# Mutations in a minibinder against a lipocalin-like protein

The target is a lipocalin-like domain-containing protein from Porphyromonadaceae.

Target sequence: MKLKHIFMLLGAVLLGLTACSKDTPNTPDLSKTLAGTEWECVIQGTEQEDGEKEVETLLLHFIDNTKFTVLGTHKTLKNGIVVNTEEPSASEGTYTYINKVATLTTQTIRNGKTETEVLTLTMDASNMKFTGTVTDEDESHTLTFVRKK

Starting minibinder: SVDAVRREIERGLRRARGADRRLAVLRKAIRKVRDSFRRDGIDDEDLKRQLRDLFRRNIDAVVDRAREAGARSGFLMLVQLQKQSLLQRAERL

Modelled complex:
Amino acid sequence: MKLKHIFMLLGAVLLGLTACSKDTPNTPDLSKTLAGTEWECVIQGTEQEDGEKEVETLLLHFIDNTKFTVLGTHKTLKNGIVVNTEEPSASEGTYTYINKVATLTTQTIRNGKTETEVLTLTMDASNMKFTGTVTDEDESHTLTFVRKK
Amino acid sequence: SVDAVRREIERGLRRARGADRRLAVLRKAIRKVRDSFRRDGIDDEDLKRQLRDLFRRNIDAVVDRAREAGARSGFLMLVQLQKQSLLQRAERL
């Protein structure tokens, strides 16, 4: 059920919060590991002729050192007011994190064949932002993921 | 009618640049059909099936066009996530 998946994701976020009580010397080096961290990207679409605007929120969660999930929430605004909210969609995949570059991989099945999609995100020097560039035909967009607390 | 929805979709897709805007056209059209079904109490399963098929084909076509246009793999990951959401919406018509 979708509620069970949402609850489990929220539970993982709560476990991440307990890592903040770290007076010990074995606190993870976040420049070397992303495990347990969560990041948010807000994508705003262009206002349409009827005044509607699409807003998508991506919540990226690194479960451990190899696995991630993305929770996508989509809203439609009209004149600044939310007029539609879609149920969250979720995806998962695997990643590597080397020299502050995360390489995220997901797989989909199309016509019986597995297709692999790859997204590359670069961590900034302060460990506060992940950024990556995606290209839709001849338009480039920068995705910025900001660390959530 | 199916033809009215198809013509609205075709018009919107011709004007939209890029997969992001094309998926937005389909999202709006699915929402309008859902709202119409609720408002008018539509119970015609053949009509619903035809509209689900129409949306599925157009969602797939938008993703295929983005792939053929050489969209980088990172953008396709985002498009596949949106496709999953839209297909669920269309199937619930």

All structures and binding outcomes here are computed predictions, not experimental measurements.

1. If L76Y is made in the starting binder, is it worth keeping? Not especially; predicted binding barely changes. Leucine and tyrosine both rest against target E117 from helix 4, so the ring and hydroxyl appear to add little. The parent sequence, meaning the best design so far, stays unchanged.

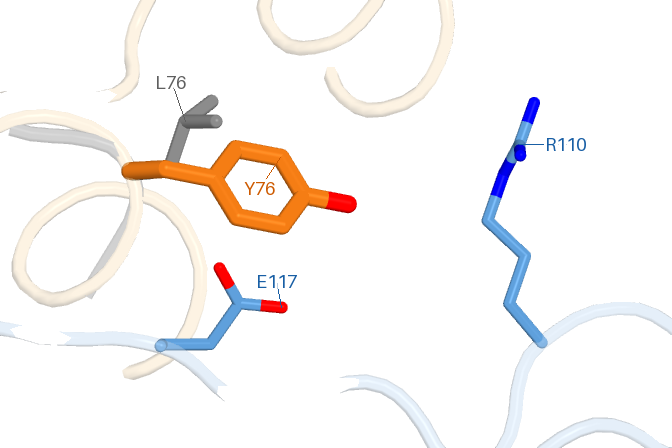
L76Y near target R110 and E117, with the old side chain gray, the new one orange and target residues blue. Dashes in these pictures mark polar contacts in a single prediction; the text counts only contacts that most of the models share.

2. Is the L78V/Q82R variant a stronger or weaker binder than the parent sequence? Stronger, by prediction. On helix 4, arginine turns a hydrogen bond with target E56 into a salt bridge, while the shorter valine only grazes target L143. Binder R27 also gains a bridge to target E54. Charge pairing is a plausible cause, though neither mutation is tested alone. Both are carried forward.

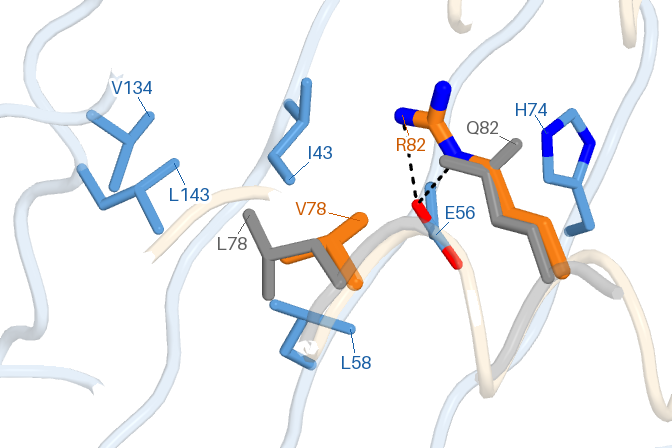
L78V and Q82R among target I43, E56, L58 and L143.

3. How do F75N and S85M alter recognition of the target? Predicted recognition worsens. On helix 4, phenylalanine lies against target V134 and D136, whereas asparagine retains only V134. Methionine reaches further than serine, to target G72, T73 and H74, but binder L81 and Q84 lose backbone hydrogen bonds. Either mutation could be responsible, and both are dropped.

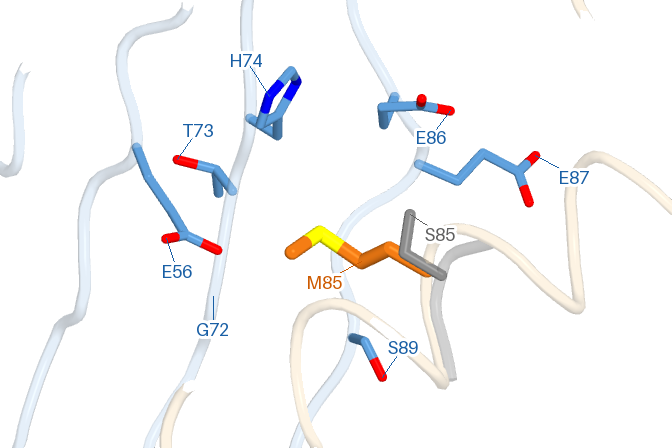
S85M beside target G72, T73, H74 and S89.

4. Would A24R with K28D be worth adopting? No, predicted binding declines sharply. On helix 2, K28 hydrogen-bonds to target Q48 and pairs with D50 and E52. Aspartate loses these links and is probably repelled by the acids. Binder R24, replacing a marginal alanine contact, finds no stable partner here, so its share is unclear.

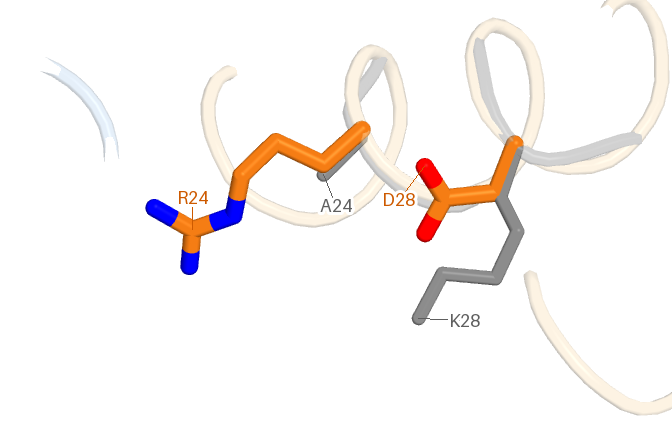
K28D and A24R, with the old binder laid onto the new pose and no target residue near enough to draw.

5. Does the R27H/R67H variant bind more strongly or more weakly? Far more weakly in the prediction, so it is discarded. Binder R27 on helix 2 forms salt bridges with target E54 and E86, as R67 on helix 3 does with target E115 and E117. The histidines keep some contact but none of these bridges, presumably because they are shorter and mostly neutral.

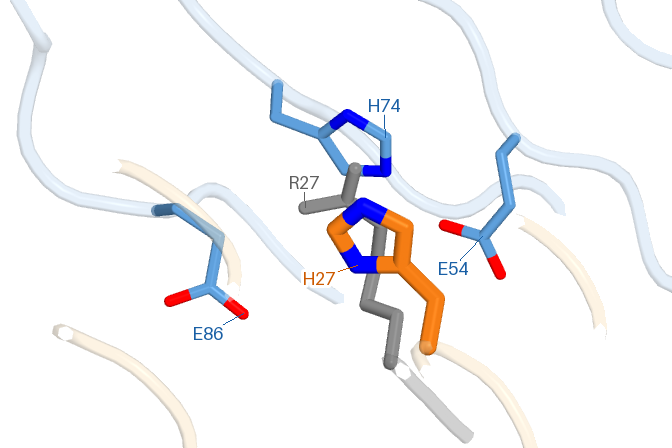
R27H beside target E54, H74 and E86.

6. What do R67M and L81Q do to recognition? It is predicted to worsen greatly, and neither stays. Binder L81 on helix 4 nestles against target V70, S89, A90 and S91. Glutamine hydrogen-bonds to the serines but leaves the nonpolar V70 and A90, while methionine gives up the bridges to target E115 and E117. Both losses may matter.

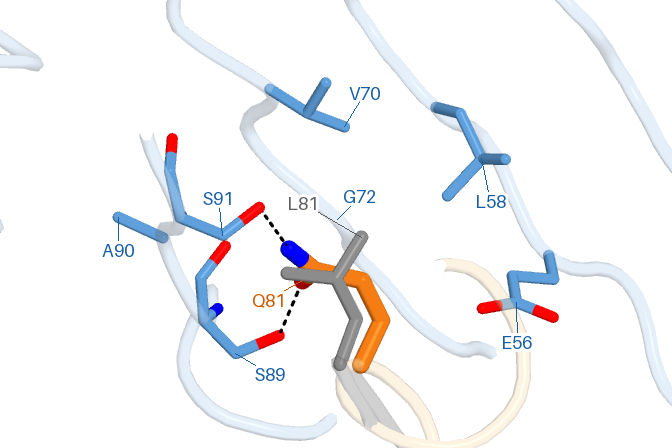
L81Q among target V70, S89, A90 and S91.

7. Is R82K worth keeping? Not especially; modelled binding is about the same, and arginine remains. Lysine still lies against target E56, though without the salt bridge. A long, positive side chain near this acid may be enough.

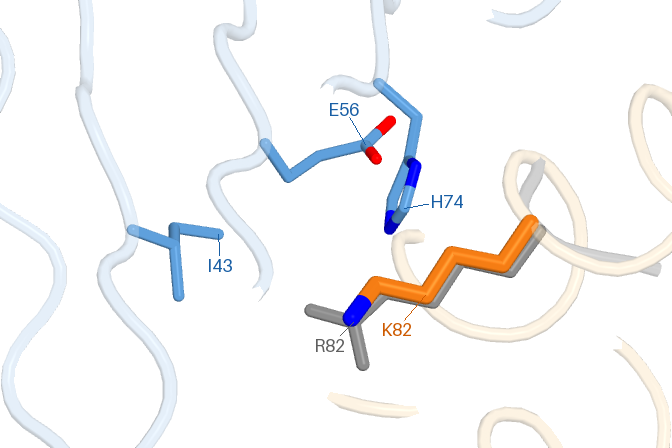
R82K near target I43, E56 and H74.

8. Which describes the R21L/L81K variant, stronger or weaker? A much weaker predicted binder, which is set aside. Leucine at 21 on helix 2 loses the salt bridge to target E139. Lysine at 81 meets target L58 and hydrogen-bonds to S89 but abandons V70, A90 and S91. A charge in this partly nonpolar patch is probably costly.

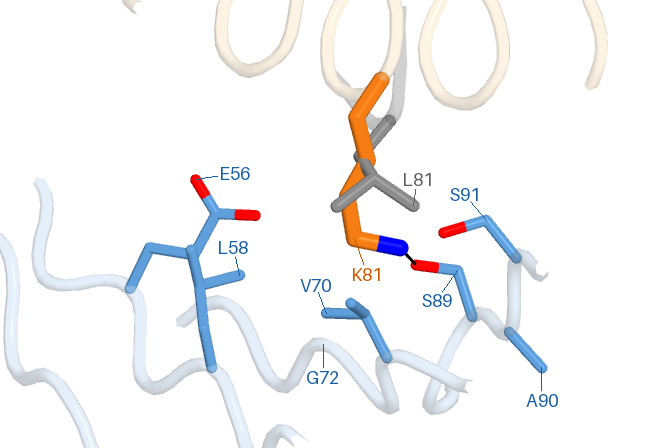
L81K among target L58, V70, S89 and A90.

9. How do the loop mutations G18N and R72W affect recognition? It worsens in the model, so neither is kept. Glycine only skims the target's acidic loop, whereas asparagine hydrogen-bonds to D138 and E139. Tryptophan reaches target D136 where arginine had no lasting partner. Losses elsewhere may outweigh these gains: binder R65 loses target E137, and binder M77 loses target E117 and V118.

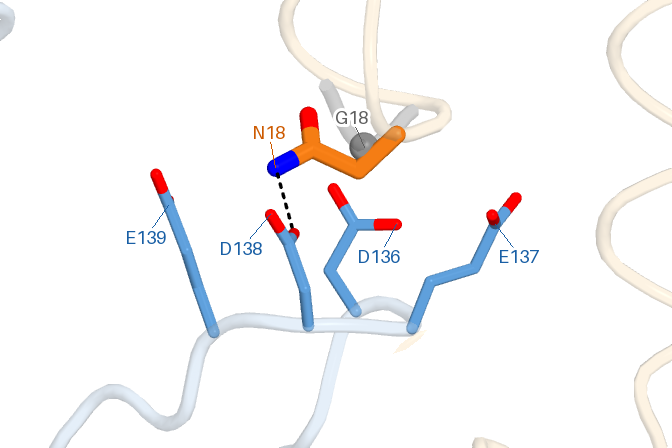
G18N beside target D136, E137, D138 and E139.

10. Should R17K and M77S be adopted? No, computed binding falls steeply. Binder M77 on helix 4 spans target L104, T106, E117, V118 and L119, while serine merely brushes E117. Vacating that patch likely costs hydrophobic packing, although the loop mutation R17K also removes a salt bridge to target D138.

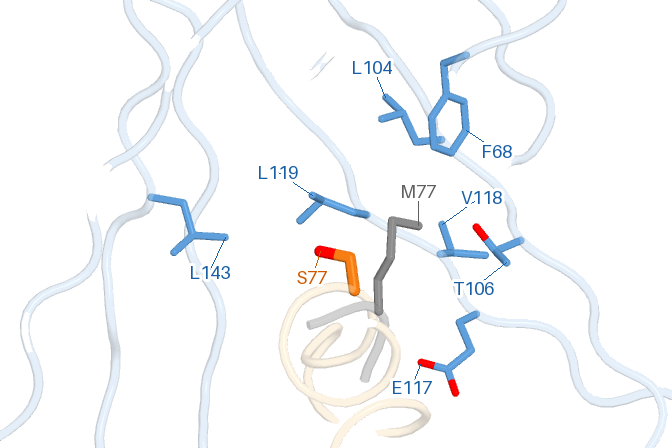
M77S facing target L104, T106, E117, V118 and L119.

11. Is the R89S variant stronger or weaker than the parent sequence? It is predicted to be stronger and becomes the new parent. Serine, late in helix 4, gives up a salt bridge to target E86, so the local contacts do not explain the gain. The benefit may be indirect: binder R34 gains a hydrogen bond to target N84, and binder K83 no longer sits near the like-charged target R110.

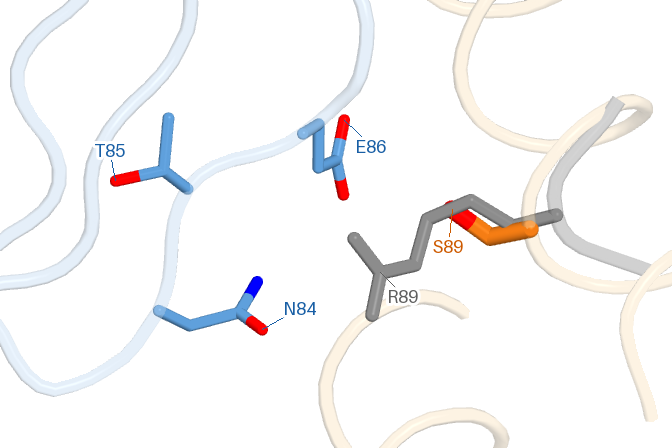
R89S near target N84, T85 and E86.

12. How does recognition respond to R31Q with M77I? It is expected to worsen, and both are dropped. On helix 2, glutamine trades a bridge to target E52 and contact with N84 for a hydrogen bond to T76. Isoleucine keeps most of methionine's neighbours but misses target L104, suggesting that reach matters alongside hydrophobicity.

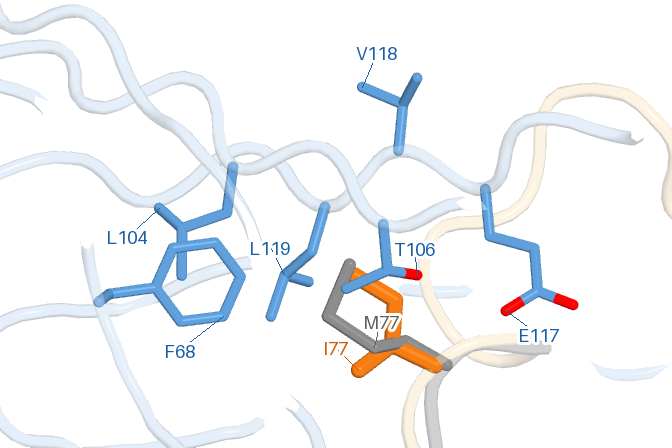
M77I facing target L104, T106, V118 and L119.

13. Would K28H be worth retaining? No, predicted binding declines. Histidine touches target Q48 and hydrogen-bonds to D50, but lysine's salt bridges to D50 and E52 disappear. As a lone mutation, it gives clearer evidence that this acidic loop prefers a positive partner.

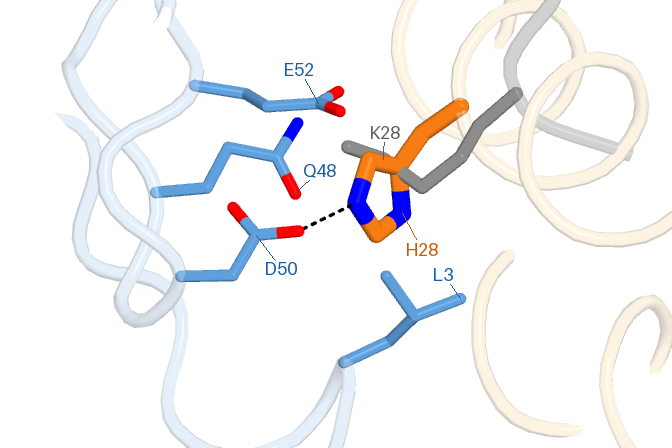
K28H beside target Q48, D50 and E52.

14. Do R82N and Q88R make a stronger binder or a weaker one? A weaker one by prediction, so the parent sequence stands. At 88 on helix 4, arginine replaces a glancing contact with a bridge to target E87 and nearby hydrogen bonds. That apparently cannot offset binder N82 holding target E56 by just a hydrogen bond and binder R27 losing target E54.

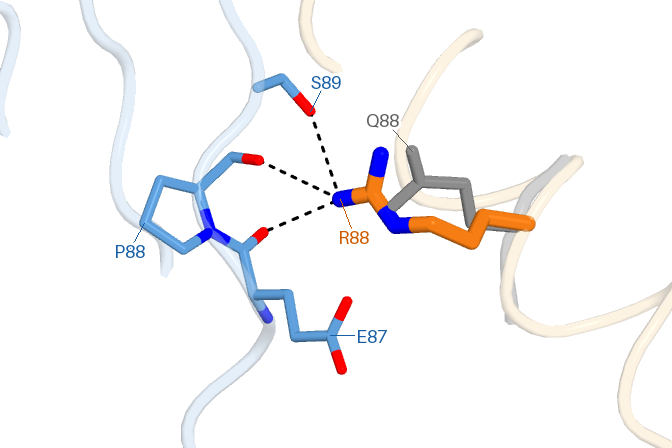
Q88R beside target E87, P88 and S89.

15. How do R31K and R82Y change recognition? Modelled recognition becomes far worse, and neither is retained. Despite its charge, lysine loses arginine's hold on target E52 and N84. Tyrosine leaves target E56 to engage H74. The missing salt bridges offer a likely explanation, though their effects cannot be separated.

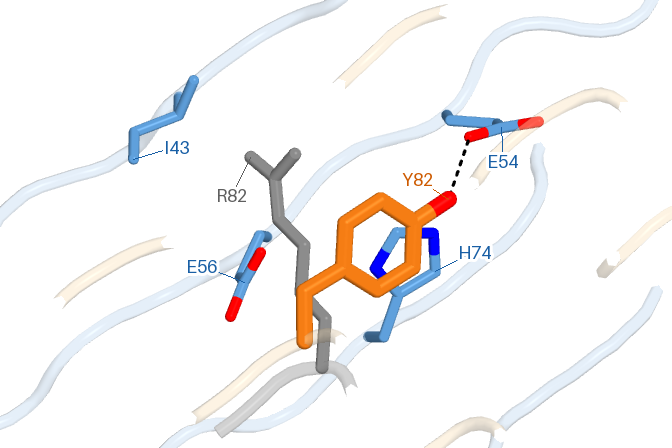
R82Y near target E54, E56 and H74.

16. Are D20F and R82T worth keeping together? No, predicted binding drops greatly. Binder position 20 on helix 2 bonds to target D136 through the backbone, which phenylalanine preserves. Threonine reduces the bridge with target E56 to a hydrogen bond. This fits a preference for positive charge at 82, without excluding a cost from phenylalanine.

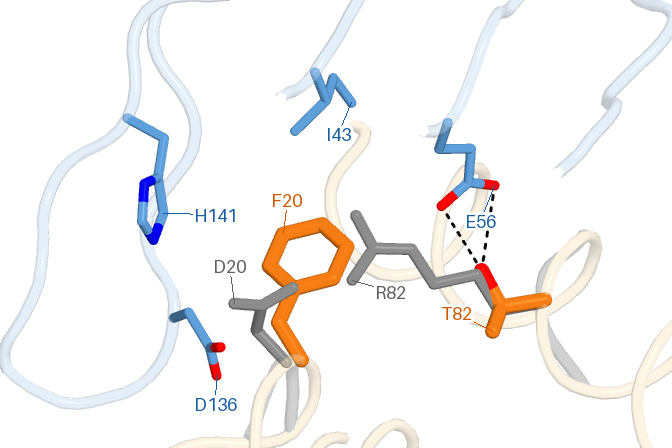
D20F and R82T with target I43, E56, D136 and H141.

17. Is the R21V/S85R variant stronger or weaker? Neither; it is predicted to bind about equally and is not adopted. Arginine at 85 replaces serine's hydrogen bonds to target E86 and E87 with broad packing and bridges to E56 and E86. Valine forfeits the bridge to target E139, so gain and loss may cancel.

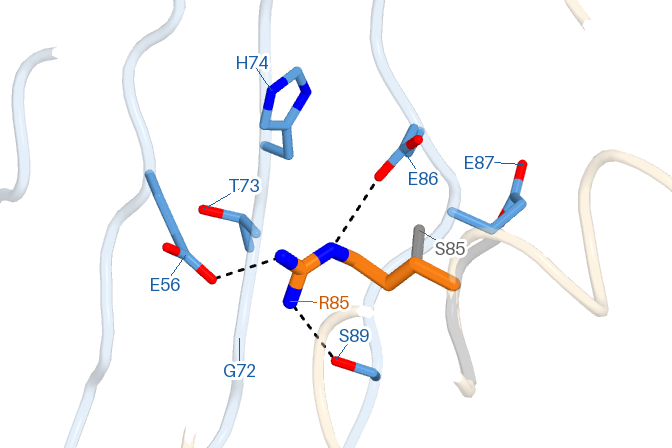
S85R among target E56, H74, E86 and S89.

18. How do A24R and K83R alter recognition? Predicted recognition improves, and both are kept. Where alanine scarcely reaches target E54, arginine forms a salt bridge with it and leans on Q48. On helix 4, R83 meets target R110 despite their like charges, whereas lysine was unengaged; binder D60 and V63 also gain contact with R110. Credit cannot be divided, but the result suggests that K28D drove the loss in variant 4.

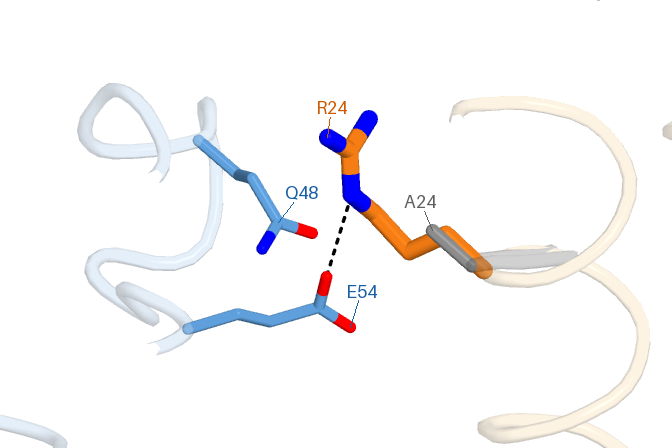
A24R beside target Q48 and E54.

The best design combines A24R, L78V, Q82R, K83R and R89S. It is predicted to bind far better than the start, with a confidently modelled interface.

Final sequence: SVDAVRREIERGLRRARGADRRLRVLRKAIRKVRDSFRRDGIDDEDLKRQLRDLFRRNIDAVVDRAREAGARSGFLMVVQLRRQSLLQSAERL

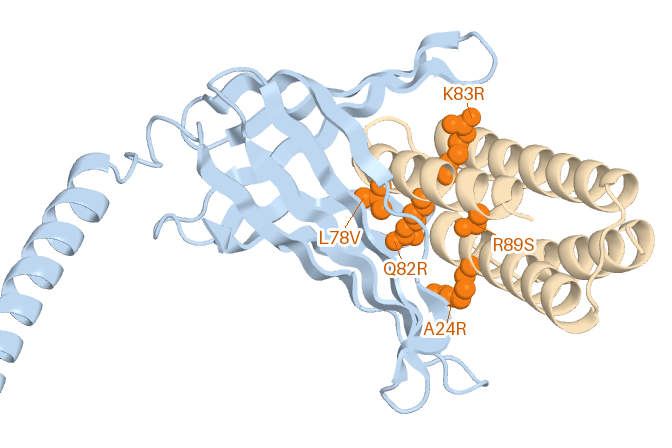
The final complex, with the target pale blue, the binder pale orange and side chains that differ from the start as orange spheres.

The predictions favor long, positive side chains facing this target's acids. On binder helix 2, that means R24 and R27 near target E54, R27 also reaching E86, and K28 and R31 at the target's D50–E52 loop. Binder R67 suits target E115 and E117, and either arginine or lysine at 82 suits target E56. Helix 4 supplies the nonpolar packing, with F75 against target V134, M77 reaching target L104 and L119, and L81 against target V70 and A90.

The predictions disfavor polar replacements at those nonpolar positions, and neutral or acidic ones at 27, 28, 31, 67 and 82, although most of this evidence comes from paired mutations. They do not reward every salt bridge: at binder position 89, serine is preferred to an arginine that forms one.